Student: The target is the bacterial addiction module toxin RelE: MNLKIVVRKQAEADIAAAAIWYDQQNPGLGTEYLRAVDVCIASIARNPAMYATVYRTVKRALLRRFPYGIFYIITNENIVIIACLHGKQNPNRIKSRS

The starting nanobody is: DVQLVESGGGLVQPGGSLRLSCAASGRIFSNPPMGWFRQAPGKAREFVVAIDWDGNTYDAVSLEGRFTISRDNAKNTVYLQINSLRPEDTAVYYCASGYRLSGVSDSESLIILYWGQGTLVTVSS

Predicted complex (target, then binder):
């Protein structure tokens, strides 16, 4: 069964904020970050159960090259992306989103 | 920093047409996905139409093809052609620049990076 990828609005905001920040540091770096997000989401879609659970049912997949993790849950119908957070951020932020 | 400046809004009669422009300046990606959104008084901002880096367009099905986006890459400008205007099209129209996630997804989401300040379109008799 192929589950659909759904990105919550707050996760979209996480992704956008980081992309803007990277582009401000070095033009073009935001695009490289977004490409890494794409690759990570594709990997989650292929093997949604593969990644470690980090809080209750929330799983985390790490981006390549960038110190961010994509956080998601698996439902009966969907893979729901709930956050994209820097690895140094407080893990309690996931509790408010799960 | 990227700036998006909309222009071309105004008062128009029902059945008329209007062309909005959105000029992008600053450190922009090469041919970024761009789109138009609108917000009617008392309503949430809604998607209208978008154009990807390769020129493919996506529109909101409920708008019945009355809204057409085009792009002039030499000018870093996108246009919104609005035909057969109706009073319910009255709204502030916003230009947006974004990124479309290329993973397999049924999401209609364009990841929005930058917004313009908006241009008002008023349709009244």
């Amino acid at each position: 069964m192929n589950l659909k990828i759904v990105v919550r609005k707050q996760a979209e905001a996480d992704i956008a904020a980081a992309a803007i920040w990277y582009d401000q540091q070095n033009p073009g770096l935001g695009t490289e970050y977004l490409r890494a997000v794409d690759v990570c989401i594709a990997s989650i879609a292929r093997n949604p159960a593969m990644y470690a659970t980090v809080y209750r049912t929330v799983k985390r997949a790490l981006l390549r090259r960038f110190p961010y993790g994509i956080f998601y849950i698996i439902t009966n119908e969907n893979i729901v992306i709930i956050a994209c957070l820097h690895g140094k951020q407080n893990p309690n932020r996931i509790k408010s989103r799960s | 920093d990227v700036q998006l400046v909309e222009s071309g809004g105004g008062l128009v009669q029902p059945g008329g047409s209007l062309r909005l422009s959105c000029a992008a300046s600053g450190r922009i990606f090469s041919n970024p996905p761009m789109g138009w959104f609108r917000q009617a008084p008392g309503k949430a901002r809604e998607f209208v139409v978008a154009i990807d880096w390769d020129g493919n367009t996506y529109d909101a099905v409920s708008l019945e093809g009355r809204f057409t986006i085009s792009r002039d890459n030499a000018k870093n400008t996108v246009y919104l052609q609005i035909n057969s205007l109706r009073p319910e099209d009255t709204a502030v129209y916003y230009c947006a620049s974004g990124y479309r996630l290329s993973g397999v997804s049924d999401s209609e989401s364009l990841i929005i990076l930058y917004w313009g300040q908006g241009t008002l379109v008023t349709v009244s008799s």

All structures and binding effects discussed here are inferred by computation, not measured.

Numbering each chain sequentially, what does the binder mutant G98→A + G103→A + S105→E do?

Tutor: It is predicted to be advantageous and becomes the best design so far. In CDR3, G103 only grazed target D38, whereas A103 rests against target I41 and A42. Binder L101 also gains contact with target D38, and binder I111 with target I15. A98 and E105 make no lasting contact. The methyl group at 103 plausibly suits its nonpolar neighbours, but no swap is isolated.

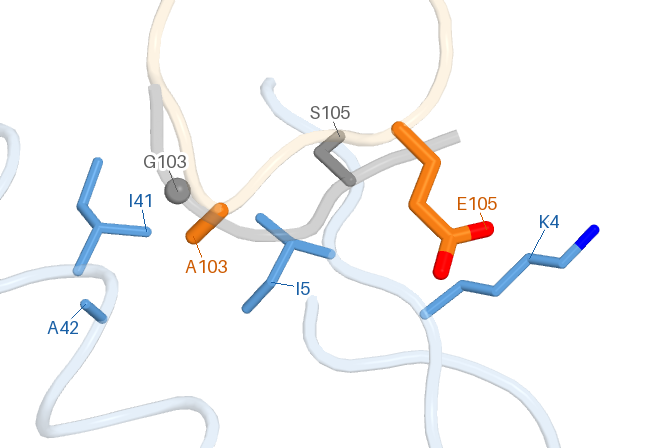
G103→A and S105→E with target K4, I5, I41 and A42, showing old side chains in gray, new ones in orange and target residues in blue. Here and below, any dashes link polar atoms that lie close in one sampled model; only those that persist from model to model count as bonds in the text.

Student: What about adding L101→R + S102→Y?

Tutor: That is expected to reduce affinity greatly. Binder L101 lay against target D38, and binder S102 hydrogen-bonded to it. The mutant cannot be placed reliably, perhaps because these larger side chains disrupt that close fit.

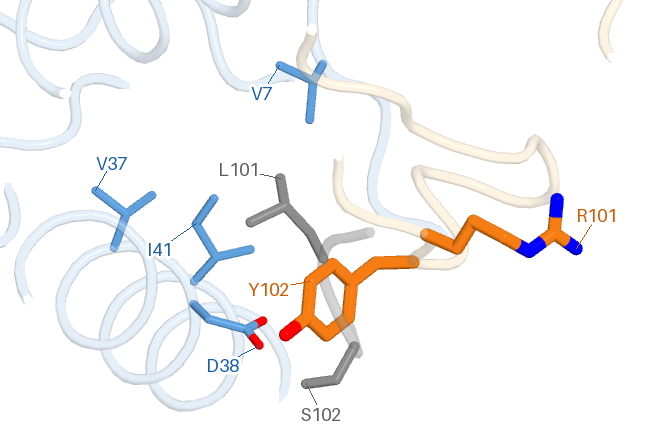
L101→R and S102→Y, overlaid on the earlier pose, with target V7, V37, D38 and I41.

Student: And Y99→R + L110→F + L113→F?

Tutor: These CDR3 swaps are predicted to be severely damaging. Y99 covered target L34 and D38, L113 met target A19, I20 and L34, and L110 brushed target E12. No dependable complex emerges. Disturbed packing around target L34 is one possible cause.

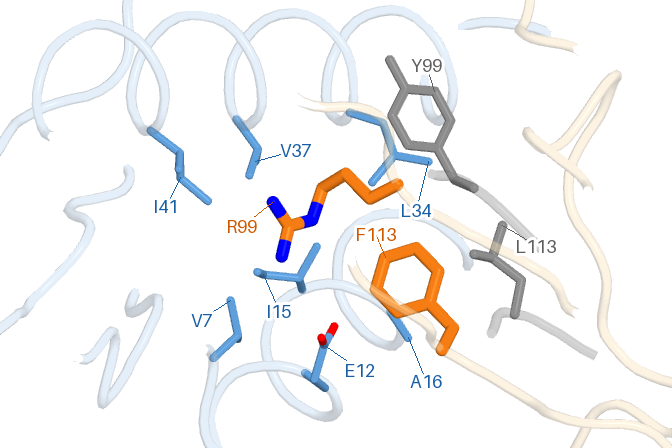
Y99→R and L113→F with target V7, E12, I15, A16, L34, V37 and I41.

Student: How does S30→K in CDR1 fare?

Tutor: It is predicted to be tolerated, without benefit, and is not kept. Neither side chain steadily touches the target. Binder F29 and L113 exchange some partners, to no apparent net effect.

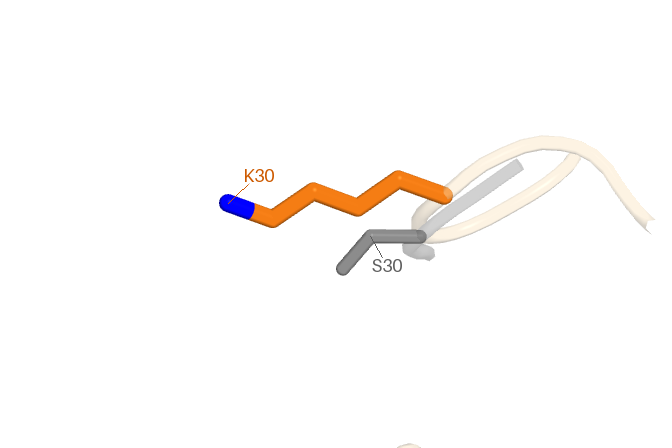
S30→K, with no target residue near enough to draw.

Student: What happens with R27→M + A103→F?

Tutor: The pair is expected to reduce affinity. In CDR1, R27 hydrogen-bonded to the backbone of target Q24 and leaned on target P27, and methionine does neither. F103 keeps target A42 but trades I41 for A45, while binder L101 leaves target D38. Either swap could be responsible.

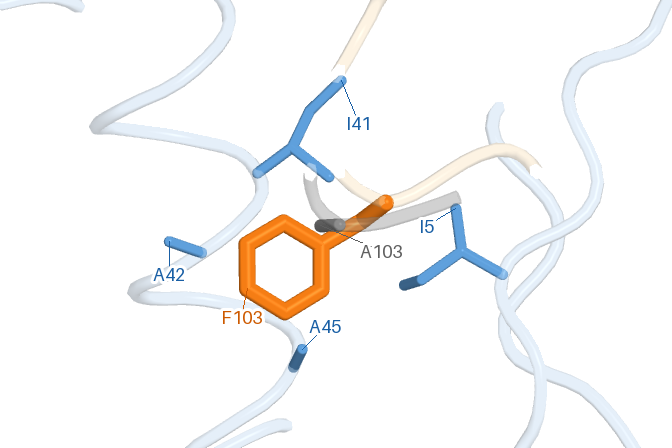
A103→F with target I5, I41, A42 and A45.

Student: And D54→G in CDR2?

Tutor: Predicted affinity is about unchanged, so D54 stays. Neither residue holds a target contact, which probably explains the indifference.

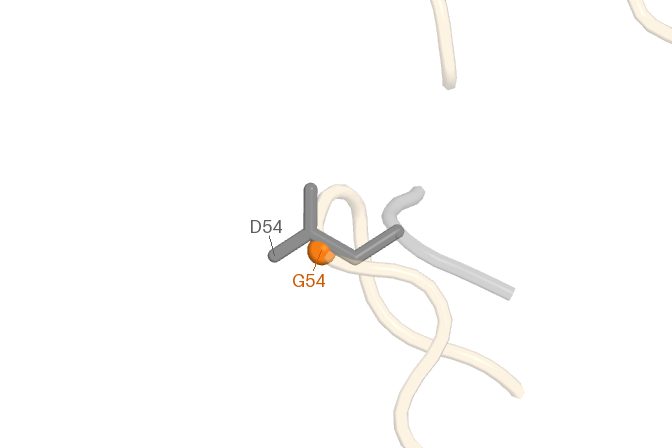
D54→G, with no target residue within drawing distance.

Student: What does F29→Y + L101→R + I111→H do?

Tutor: A large reduction in affinity is expected. Binder F29 touched target G28, L101 met target D38, and I111 sat against target E12, I15 and A16. Each swap makes a hydrophobic contact residue more polar, a plausible cost, though the mutant's placement is too uncertain to confirm it.

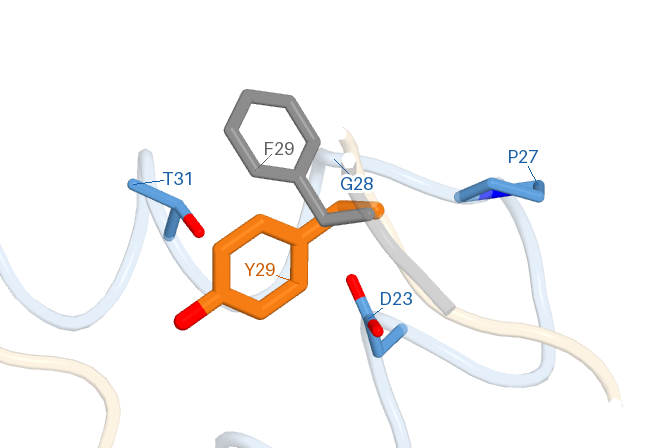
F29→Y, overlaid on the earlier pose, with target D23, P27, G28 and T31.

Student: How about R27→T + L101→Y + L110→R?

Tutor: This is predicted to be very damaging, with no trustworthy binding geometry. Threonine is probably too short to reach target Q24 and P27 as R27 did, and tyrosine may crowd the place L101 held beside target D38. L110 only skimmed target E12. The swaps' effects cannot be separated.

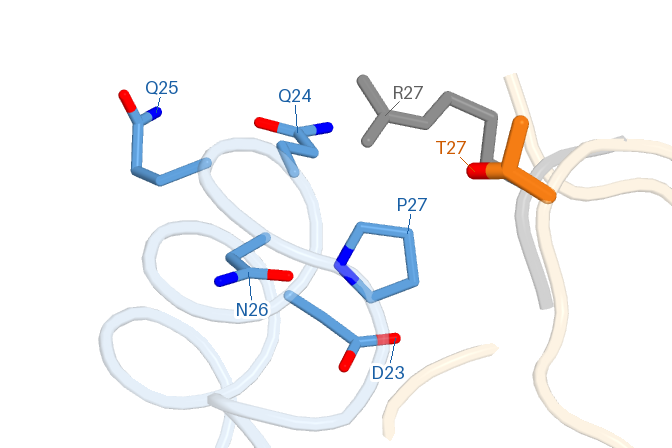
R27→T, overlaid on the earlier pose, with target D23, Q24, Q25, N26 and P27.

Student: What about I111→V alone?

Tutor: It is predicted to be damaging. Valine retains target I15 and A16 but loses E12, and binder L113 shifts from target L34 to A16. Isoleucine's extra carbon seems to help CDR3 span this stretch of helix, so even a conservative trim has a cost.

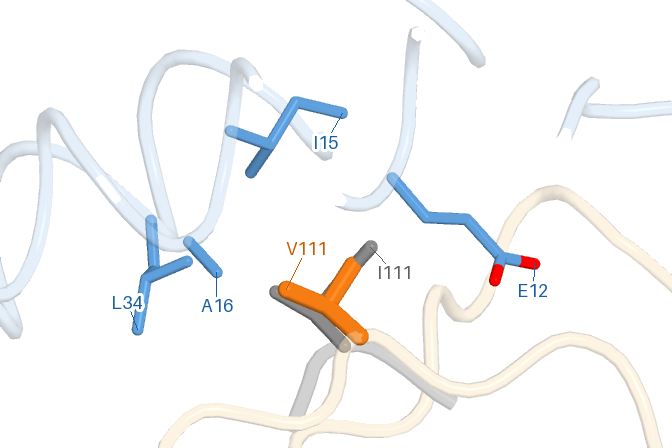
I111→V with target E12, I15, A16 and L34.

Student: And S30→K + P33→T?

Tutor: This mutant is expected to enhance affinity greatly, and it becomes the best design so far. Neither old residue held the target; now K30 just grazes target T31, and T33 has no steady contact. Their CDR1 neighbour F29, however, leaves target G28 for A19, I20 and D23, while binder L113 gives up target I20. Since S30→K alone is neutral, P33→T probably matters, by itself or with K30. Removing proline may free the loop to seat F29's ring against the helix.

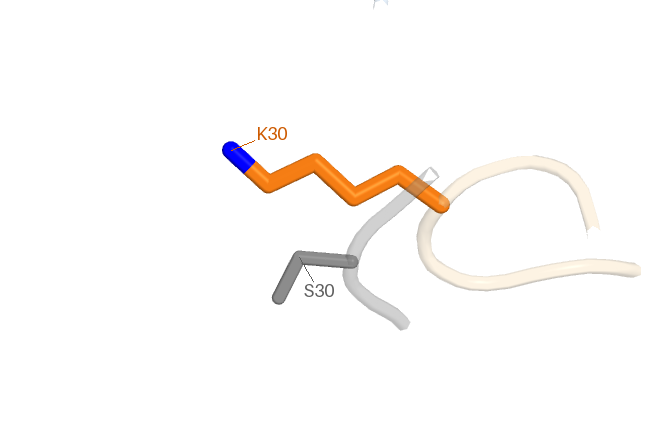
S30→K, with no target residue close enough to show.

Student: What does adding S107→P do?

Tutor: It is predicted to be advantageous and is carried forward. Neither serine nor proline steadily touches the target, but binder S109 gains a hydrogen bond to target E12, while binder Y114 loses target I20. Proline restricts the backbone and may hold CDR3 in a shape that favors this bond.

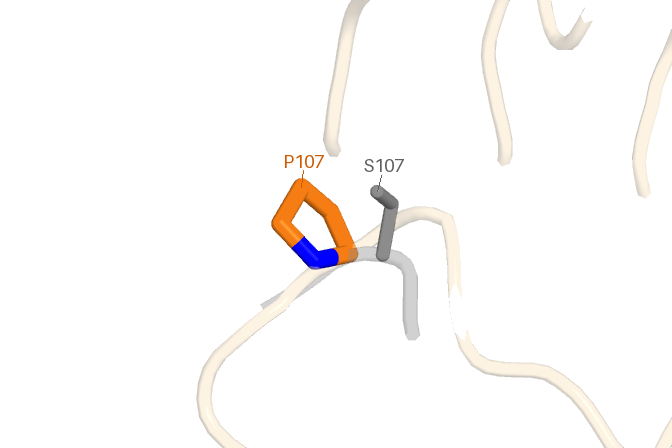
S107→P, with no target residue near enough to draw.

Student: How does L101→E fare?

Tutor: It is expected to reduce affinity sharply. Leucine nestled against target D38 and I41, and with glutamate no convincing complex forms. A negative charge probably suits neither the acidic aspartate nor the greasy isoleucine. Here the loss traces to a single swap.

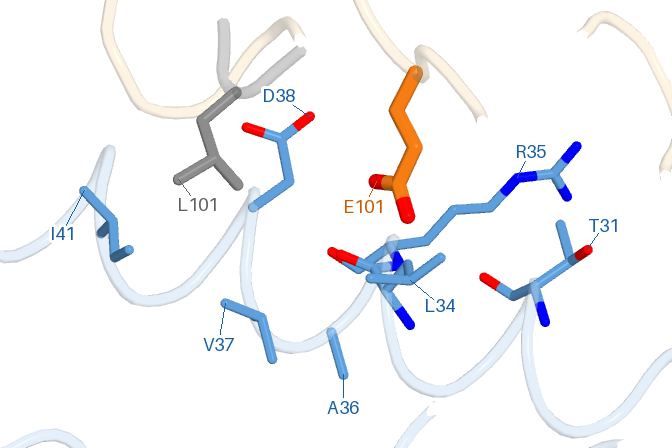
L101→E, overlaid on the earlier pose, with target T31, L34, R35, A36, V37, D38 and I41.

Student: And K30→S + A103→Y + E105→D?

Tutor: These are predicted to be tolerated, but bring no gain and are not kept. S30 loses the faint touch on target T31, Y103 keeps target A42 without I41, and position 105 still has no steady partner. Binder V104 gains target V7 as L101 loses target D38. So K30 appears dispensable, and position 103 can hold a ring here, hinting that R27→M contributes to the earlier loss alongside A103→F.

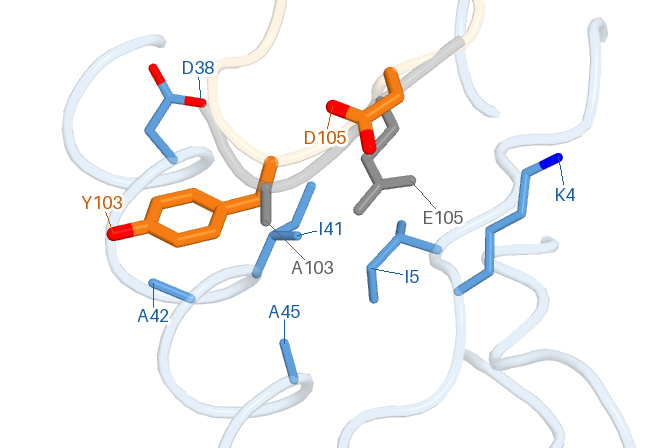
A103→Y and E105→D with target K4, I5, D38, I41, A42 and A45.

Student: What about K30→F + L101→E?

Tutor: The pair is predicted to be highly damaging, and its position on the target is unresolved. K30 hardly met target T31, whereas L101 engaged target D38 and I41. L101→E alone is enough for such a loss, so this says little about F30.

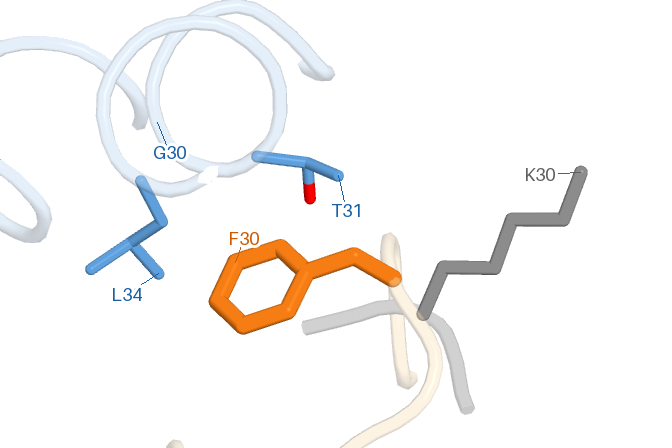
K30→F, overlaid on the earlier pose, with target G30, T31 and L34.

Student: What follows from Y99→G + S109→G?

Tutor: Affinity is expected to be much reduced. Y99 lay across target L34 and D38 and hydrogen-bonded to the latter, while glycine scarcely reaches L34. G109 loses serine's bond to target E12. Binder F29 also loses target A19, T31 and L34, suggesting that CDR3 helps support CDR1's placement.

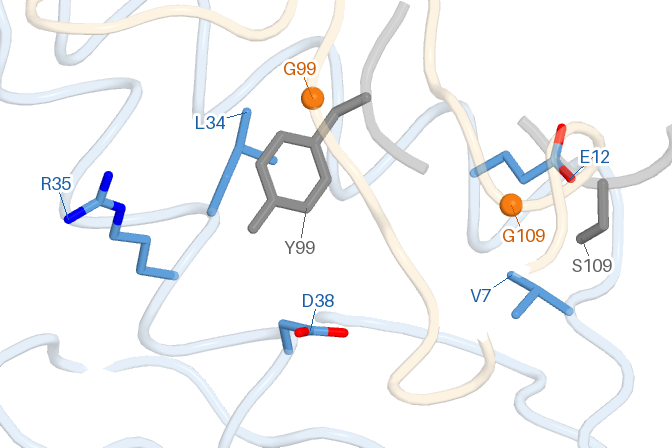
Y99→G and S109→G with target V7, E12, L34, R35 and D38.

Student: And L101→E + E108→G + L113→K?

Tutor: This mutant is predicted to be strongly damaging and has no reliable structure with the target. L101→E, beside target D38 and I41, could explain that alone. Lysine also brings charge where L113 met nonpolar target A16 and L34, while E108 merely brushed target K9.

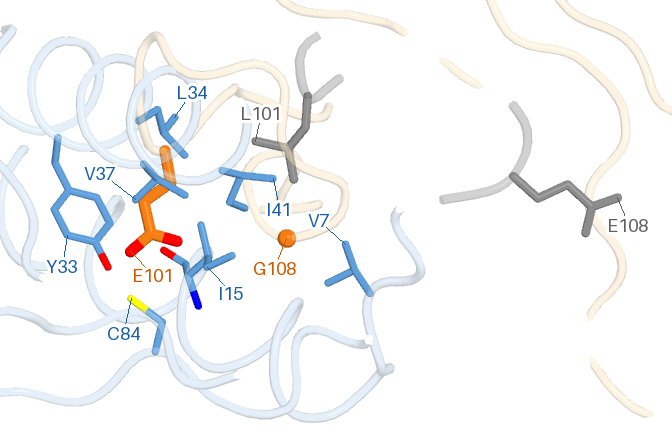
L101→E and E108→G, overlaid on the earlier pose, with target V7, I15, Y33, L34, V37, I41 and C84.

Student: How about Y99→H + I112→E + L113→I?

Tutor: It is expected to reduce affinity steeply. Histidine may not reproduce Y99's reach to target L34 and D38, and isoleucine branches differently from the leucine that fitted target A16 and L34. Glutamate adds charge where I112 lightly touched target A16. With no credible new contacts to inspect, these remain guesses.

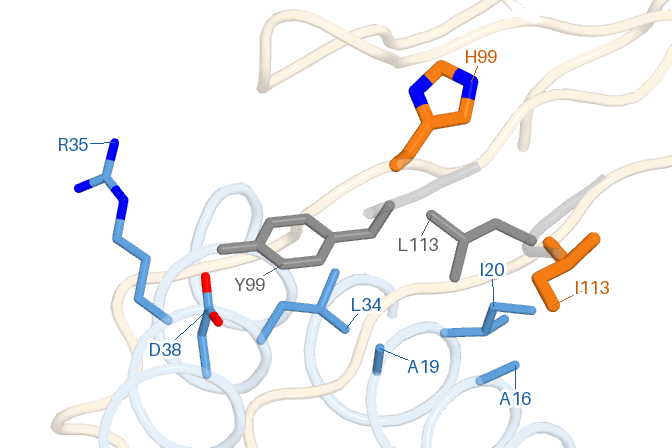
L113→I and Y99→H, overlaid on the earlier pose, with target A16, A19, I20, L34, R35 and D38.

Student: Which design is best overall?

Tutor: The one carrying S30→K + P33→T + G98→A + G103→A + S105→E + S107→P, which together are expected to enhance affinity greatly over the start. Its interface is modelled with confidence, and its sequence is: DVQLVESGGGLVQPGGSLRLSCAASGRIFKNPTMGWFRQAPGKAREFVVAIDWDGNTYDAVSLEGRFTISRDNAKNTVYLQINSLRPEDTAVYYCASAYRLSAVEDPESLIILYWGQGTLVTVSS

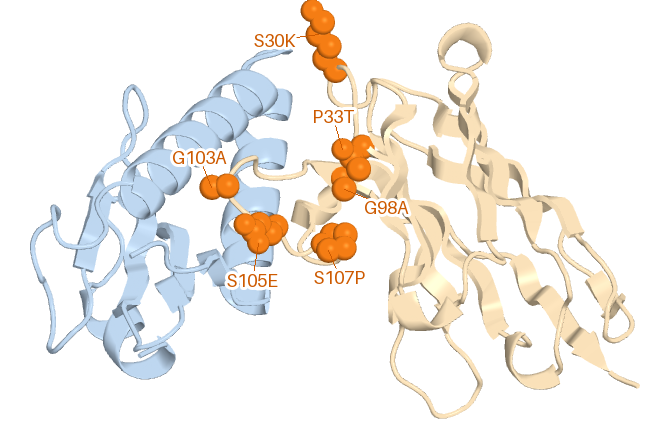
The final complex, with the target in pale blue, the binder in pale orange and side chains that differ from the start as orange spheres.

Student: What does this target want from a binder?

Tutor: The predictions favor hydrophobic side chains fitted against its helices, with polar partners for its acidic residues. In CDR1, aromatic F29 covers target A19, I20, D23, G30, T31 and L34, while R27 forms a salt bridge with target D23. In CDR3, Y99 and S102 hydrogen-bond to target D38, and S109 to target E12. Aliphatic residues supply further packing: L101 against target D38 and I41, A103 against I41 and A42, I111 against E12, I15 and A16, and L113 against A16 and L34.

They also favor binder T33 and P107, probably for loop shape, and allow some variation at binder positions 30, 54, 103 and 105. They disfavor glutamate at 101 and shortening I111 to valine. Every mutant replacing binder Y99, L101, S102 or L113 is predicted to be far weaker, so those are best preserved, although only L101 is tested alone.